Biochemist: The target is a ribbon-helix-helix CopG family protein from Nocardia: MSRIEIEDLPADTAEVLSRRARHAGMPVVDYVRRELTTLTTKRVPIDTVVEFLESERPDYPAPSIDEGAMALIDTYNLPADAWSVLSRRAGATGVSLGDYVRQELITLARRSTIEEEMLEFREMMDRDPNLDIDMSAVEESIRYARGL

The starting design is a 70-residue minibinder: SKSEKKYRGVKALLEALIEFLEDPDGIITLAAARDIADFVAGEIEKQKKQGIDVSELEELYNKLMALINN

The two are predicted to dock like this:
Amino acid sequence: MSRIEIEDLPADTAEVLSRRARHAGMPVVDYVRRELTTLTTKRVPIDTVVEFLESERPDYPAPSIDEGAMALIDTYNLPADAWSVLSRRAGATGVSLGDYVRQELITLARRSTIEEEMLEFREMMDRDPNLDIDMSAVEESIRYARGL
Amino acid sequence: SKSEKKYRGVKALLEALIEFLEDPDGIITLAAARDIADFVAGEIEKQKKQGIDVSELEELYNKLMALINN
Repeated sequence: MSRIEIEDLPADTAEVLSRRARHAGMPVVDYVRRELTTLTTKRVPIDTVVEFLESERPDYPAPSIDEGAMALIDTYNLPADAWSVLSRRAGATGVSLGDYVRQELITLARRSTIEEEMLEFREMMDRDPNLDIDMSAVEESIRYARGL
Repeated sequence: SKSEKKYRGVKALLEALIEFLEDPDGIITLAAARDIADFVAGEIEKQKKQGIDVSELEELYNKLMALINN
């Protein structure tokens, strides 16, 4: 597995993403590519703003593309449609493409995966044998809360 | 109708901006938020001059401006 350093990404974010990539059995570059692509497939509130701007403000400025964005483009080689979604969202927010993507990765790393949360519940049950948690119900509740 | 679609579009935009600004993970510059809010104010005024009851849109706009200005 080759190491990828992202100079503007916080060290704790990079560590979390690398650990998750290792558990998924893939290089961190491939893991991040998959996760960023997945983020573009779900509708978020900023997409309503994007649609409005494209309909009513065709002169609205495109996001600035800083050196950080160029490095991300070269490193992750996202599908063109995924880049189009990220660029349009970044433009609607007024931040650079690099800052937008960095924030999305920080947010992704802060949010526990369902697998990580289920492990925490299992460890609680191991520590307290009187605790009778329905693991299937917990997972179903977490998936529902996350829209999965 | 065309006027109903425009009303719903402005309402949806206001609601989306409010939701995004209330999200601690959401990032948007104040300049971008203000620029969109200014456009929305113009759209509300157009609908008001057409005789549409825009009181709900004005309430949402005031909430948005409170978020932007704080």

Where do they meet?

Structural biologist: The binder's first two helices cover a largely nonpolar target surface formed by Pro45, Ile46, Thr48, Val49, Phe52 and Leu53, bordered by Glu56 and Arg57. The binder's connecting loop reaches a second patch, from target Thr93 to Thr107. All structures and outcomes here are computed predictions, not measurements.

Biochemist: Would Ile27 to Asn, in the binder's loop, be worth keeping?

Structural biologist: No, predicted binding declines relative to the parent, meaning the best design so far. Ile27 rests against target Val95, Tyr100 and Gln103. With asparagine, the binder cannot be placed reliably, perhaps because a small polar amide covers that patch poorly.

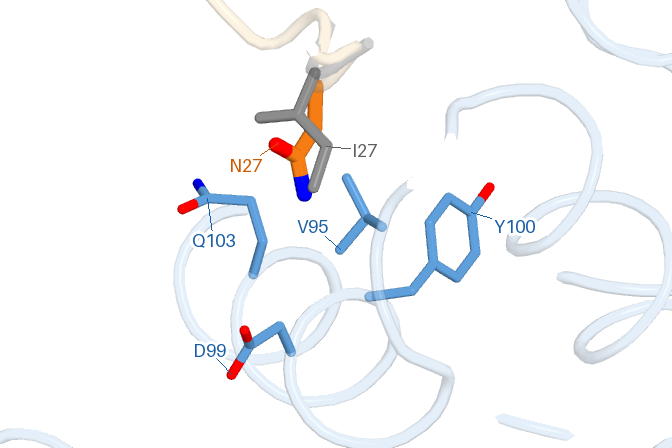
Ile27 to Asn, with the old side chain gray, the new one orange, and target Val95, Tyr100 and Gln103 blue. Here and below, any dashes link polar atoms that lie close in one sampled model; a bond that most other predictions lack is treated as absent in the text.

Biochemist: Would Ile27 to Thr help or hurt?

Structural biologist: It is predicted to hurt badly, leaving no dependable complex. Threonine keeps isoleucine's branched shape but is shorter and more polar, so branching alone seems insufficient.

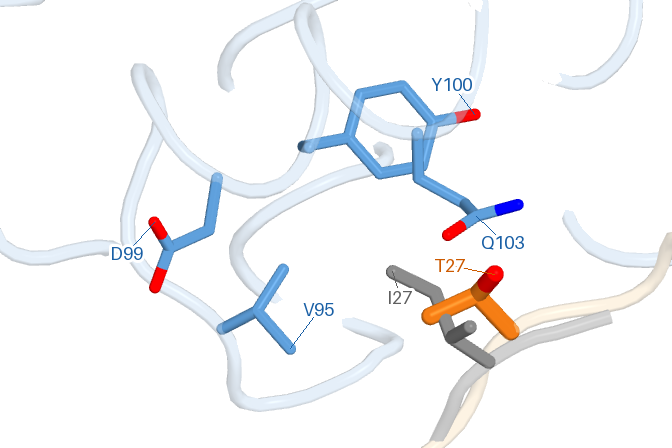
Ile27 to Thr, beside target Val95, Tyr100 and Gln103.

Biochemist: Does Thr29 to Leu, in the same loop, make a weaker binder?

Structural biologist: Yes, far weaker in the prediction. Thr29 makes a backbone-to-backbone hydrogen bond with target Thr93 and lies against Gly94. Leucine could keep that bond in principle, but its bulk may disturb the close approach. Its own contacts are uncertain.

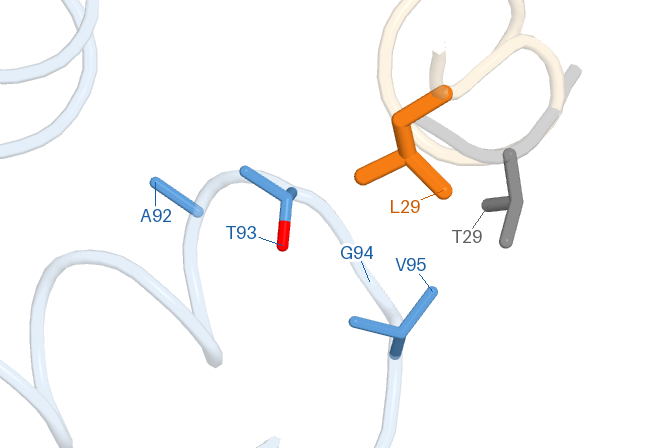
Thr29 to Leu, near target Thr93 and Gly94.

Biochemist: Compared with the parent, does Leu17 to Ala in the first helix improve binding?

Structural biologist: No, computed binding falls sharply. Leu17 meets target Val49, which alanine's methyl group probably cannot reach, and no convincing arrangement emerges.

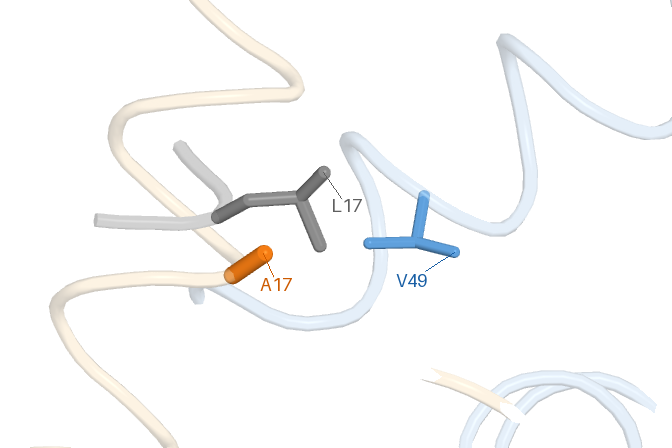
Leu17 to Ala, opposite target Val49.

Biochemist: Would you keep or drop the loop mutation Ile28 to Leu?

Structural biologist: Drop it; predicted binding suffers greatly. Ile28 sits against target Thr93, whereas the leucine design has no trustworthy placement. The two residues are isomers, which suggests that shape matters here beyond hydrophobicity.

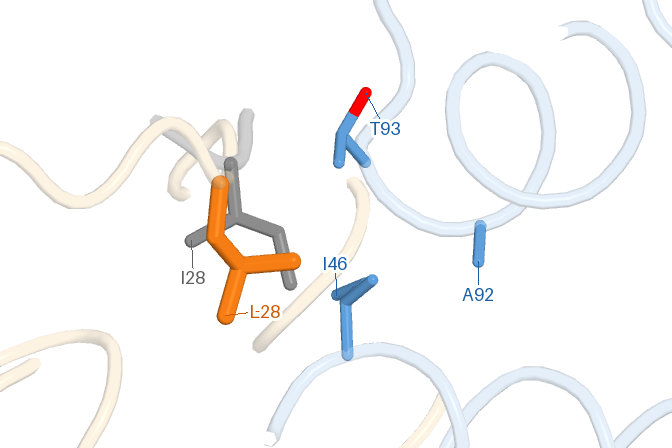
Ile28 to Leu, with target Ile46, Ala92 and Thr93.

Biochemist: If we introduce Thr29 to Gly, should we expect improvement?

Structural biologist: No, expect a steep decline. The pairing with target Thr93 can no longer be modelled with confidence. Glycine may make the loop too flexible, so together with leucine this hints that both size and backbone preference count.

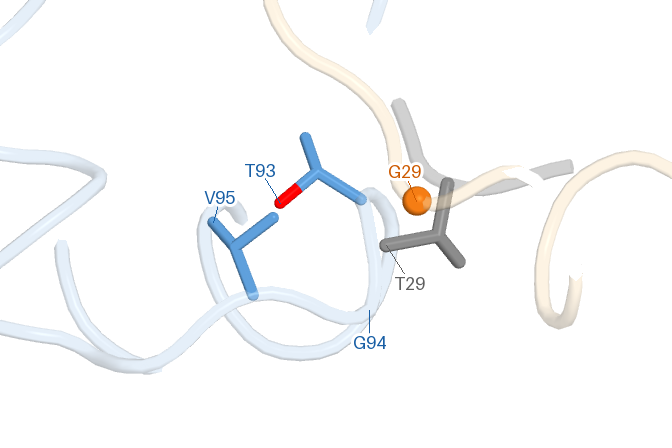
Thr29 to Gly, beside target Thr93, Gly94 and Val95.

Biochemist: Is Leu17 to Asn worth adopting?

Structural biologist: No, modelled binding is much worse, and the docking is unclear. Asparagine is closer to leucine's size than alanine is, but target Val49 offers its amide no side-chain hydrogen bond. The position appears to need both reach and nonpolar character.

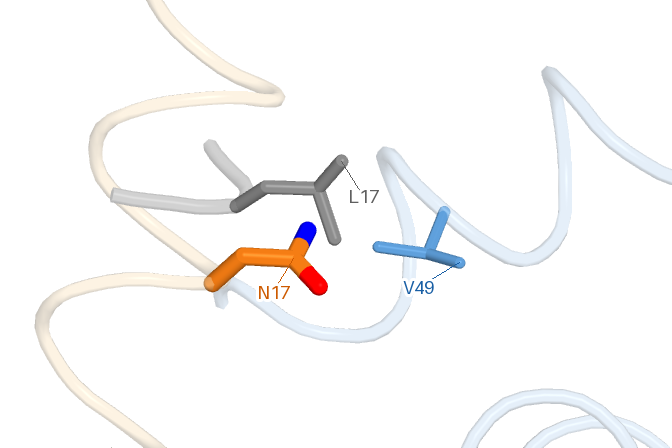
Leu17 to Asn, opposite target Val49.

Biochemist: Does Ala32 to Tyr, in the second helix, help or hurt?

Structural biologist: It hurts predicted binding severely. Ala32 only grazes target Tyr60, Ala92, Thr93 and Gly94. The tyrosine design finds no clear fit, plausibly because the gap is too narrow for a ring.

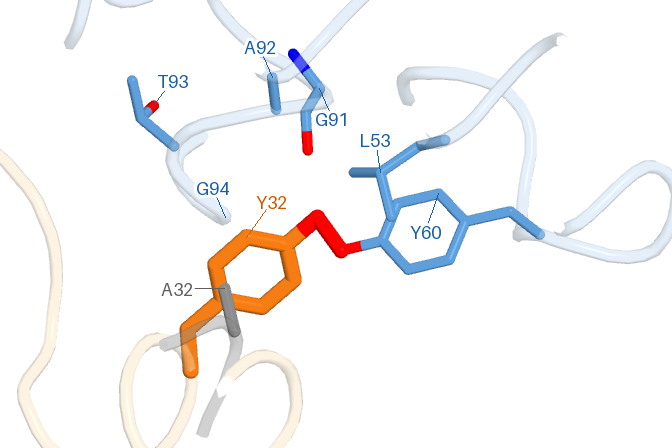
Ala32 to Tyr, among target Tyr60, Ala92, Thr93 and Gly94.

Biochemist: Does Ala37 to Ile, further along that helix, weaken the binder?

Structural biologist: Not weaker, just about equivalent in the prediction, so the parent stays. Neither residue touches the target consistently. Binder Ile36 loses target Leu53 and binder Phe39 loses Arg57, while binder Glu43 no longer sits near the like-charged Glu56. Those changes may offset each other.

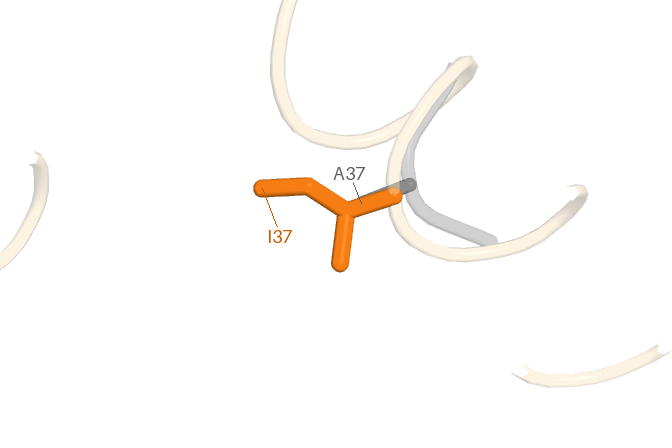
Ala37 to Ile, with no target residue close enough to draw.

Biochemist: Does Glu19 to Trp, in the first helix, improve on the parent?

Structural biologist: No, computed binding declines. Glu19 leans on target Pro45. A bulky indole may be hard to accommodate there, though the resulting structure is too uncertain to say.

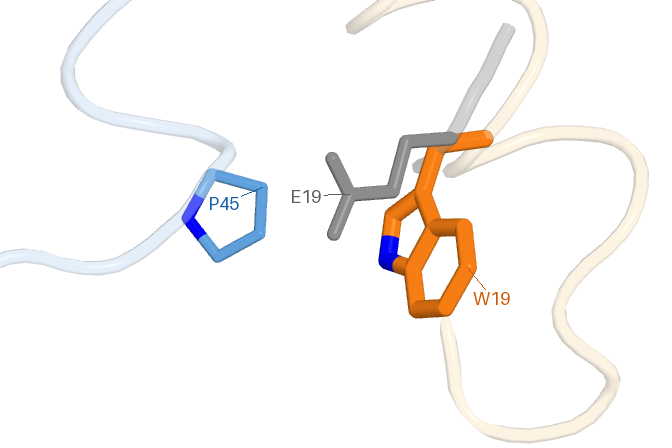
Glu19 to Trp, next to target Pro45.

Biochemist: Keep or drop Ile27 to Tyr?

Structural biologist: Either way; predicted binding hardly shifts, and isoleucine stays. Tyrosine gives up target Val95, still contacts Tyr100 and Gln103, and hydrogen bonds to Glu104 and the Tyr100 backbone. Unlike asparagine and threonine, it offers a broad packing surface, which may be the real requirement.

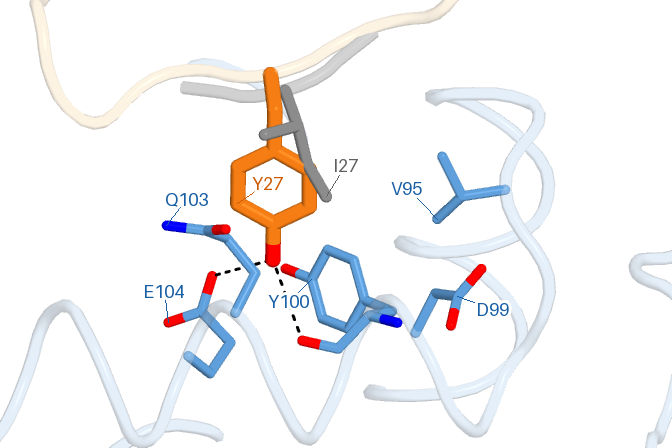
Ile27 to Tyr, with target Val95, Tyr100, Gln103 and Glu104.

Biochemist: Should we expect a gain from Glu19 to Gln?

Structural biologist: No, expect no meaningful change, so it is not carried forward. Glutamine keeps the contact with target Pro45, and binder Thr29 adds a hydrogen bond to the target's Thr93 backbone. Given the tryptophan result, a slender side chain seems more important here than charge.

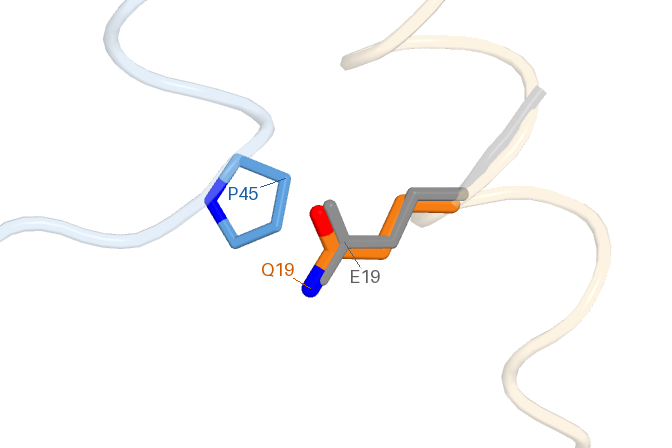
Glu19 to Gln, next to target Pro45.

Biochemist: Would Ala32 to Trp be worth keeping?

Structural biologist: No, predicted binding drops heavily, with no reliable bound arrangement. As with tyrosine, the likely trouble is crowding between target Tyr60 and the stretch around Thr93.

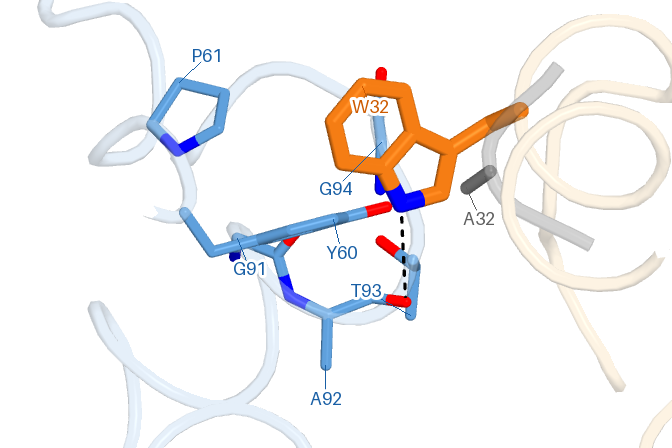
Ala32 to Trp, among target Tyr60, Ala92, Thr93 and Gly94.

Biochemist: Would Glu43 to Leu, in the second helix, help or hurt?

Structural biologist: It helps greatly in the prediction, and this design becomes the parent. Glu43 holds a negative charge near target Glu56, whereas leucine settles against target Phe52. Relieving repulsion and adding nonpolar contact probably both contribute, though this mutation cannot separate them.

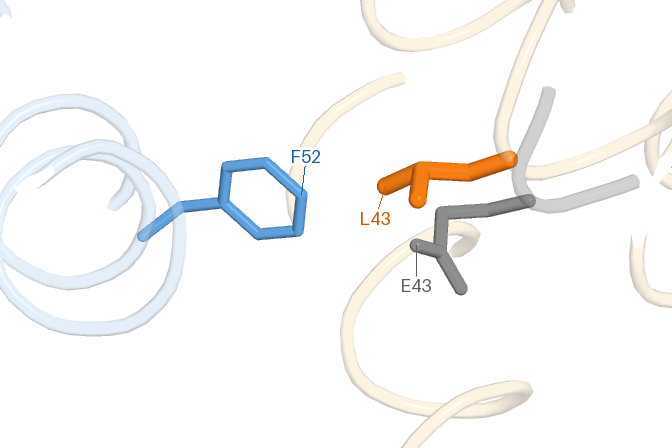
Glu43 to Leu, beside target Phe52.

Biochemist: Does Leu13 to Ala, in the first helix, weaken that new parent?

Structural biologist: Not weaker; it is predicted to be stronger, and is carried forward with Leu43. Leu13 touches target Val49 and Phe52, and alanine keeps only Phe52. However, binder Val10, Ala32 and Ile36 gain contacts with target Phe52, Thr93 and Val49, respectively. The smaller residue may let both helices sit closer.

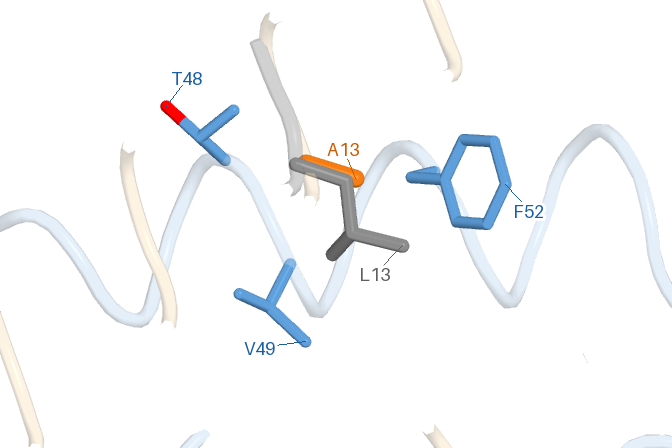
Leu13 to Ala, facing target Thr48, Val49 and Phe52.

Biochemist: Against this parent, does Phe39 to Ile in the second helix improve binding?

Structural biologist: No, computed binding is on a par, so phenylalanine stays. Its ring spans target Phe52, Leu53, Glu56 and Arg57, while isoleucine meets Phe52, Arg57 and Tyr60. Binder Leu43 picks up target Glu56, but binder Val10 loses Phe52 and binder Asp35 loses its salt bridge to Arg57. It looks like an even trade.

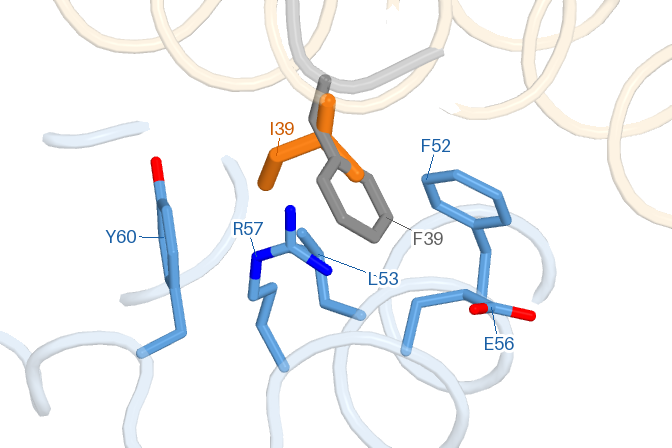
Phe39 to Ile, with target Phe52, Leu53, Glu56, Arg57 and Tyr60.

Biochemist: Would you keep or drop Phe20 to Ile, in the first helix?

Structural biologist: Keep it; predicted binding improves, making this the parent. Phe20 contacts target Ile46 and Thr93, while isoleucine covers Pro45 and Ile46. Binder Ile27 now also reaches target Thr93 and Glu104, although binder Ala32 and Ile36 lose their contacts with Thr93 and Val49. Removing the ring may give the loop room to settle.

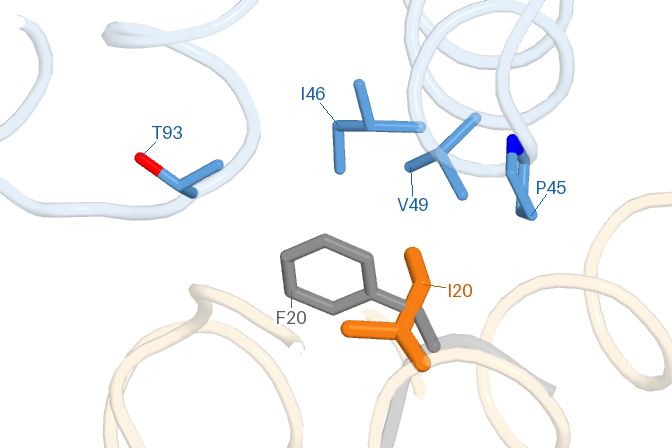
Phe20 to Ile, near target Pro45, Ile46 and Thr93.

Biochemist: If we introduce Thr29 to Tyr, should the binder improve?

Structural biologist: No, expect a decline, so threonine stays. Tyrosine lies against target Thr93 and Tyr100, but the hydrogen bonds to the Thr93 backbone and the Gly94 contact disappear. Binder Ile27 also loses target Thr93, Tyr100 and Gln103, as though the ring displaces it. New contacts from binder Ile28 to Gln103 and binder Ala32 to Thr93 apparently do not compensate.

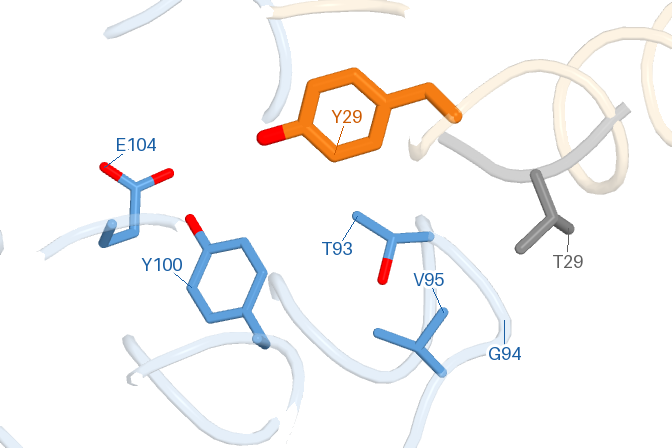
Thr29 to Tyr, with target Thr93, Gly94 and Tyr100.

Biochemist: Which design ranks best overall?

Structural biologist: The one combining Glu43 to Leu, Leu13 to Ala and Phe20 to Ile, which has a confidently modelled interface and far better predicted binding than the start: SKSEKKYRGVKAALEALIEILEDPDGIITLAAARDIADFVAGLIEKQKKQGIDVSELEELYNKLMALINN

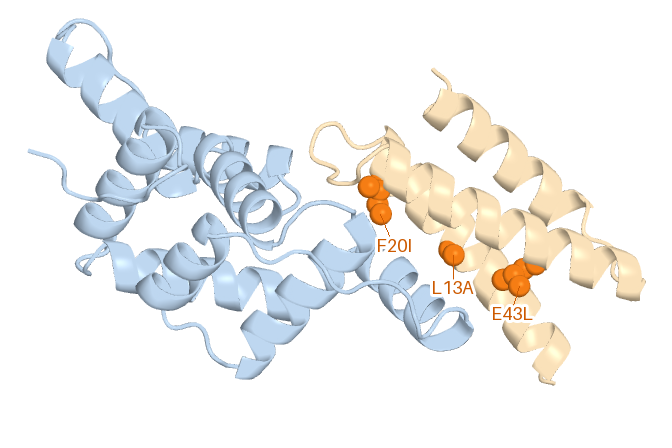
The whole final complex, with the target pale blue, the binder pale orange and the mutated side chains as orange spheres.

Biochemist: So what does this target want from a binder?

Structural biologist: The predictions favor closely fitted nonpolar side chains over its helical patch. Binder Ile20 covers target Pro45 and Ile46, binder Leu17 covers Val49, and binder Ala13, Phe39, Val40 and Leu43 surround Phe52. Bigger is not always better: smaller residues win at 13 and 20, and isoleucine serves about as well at 39.

In the binder's loop, they favor a substantial packing residue at 27, either isoleucine or tyrosine, along with Ile28 and a Thr29 that hydrogen bonds to the target's Thr93 backbone. Modelled salt bridges join binder Lys6 to target Glu56, Asp25 to Arg110 and Arg111, and Asp35 to Arg57, though no mutation tests them directly.

On the binder, the predictions argue against a negative charge at 43, small or polar replacements at 17, small polar ones at 27, leucine at 28, glycine or bulky residues at 29, tryptophan at 19, and large rings at 32.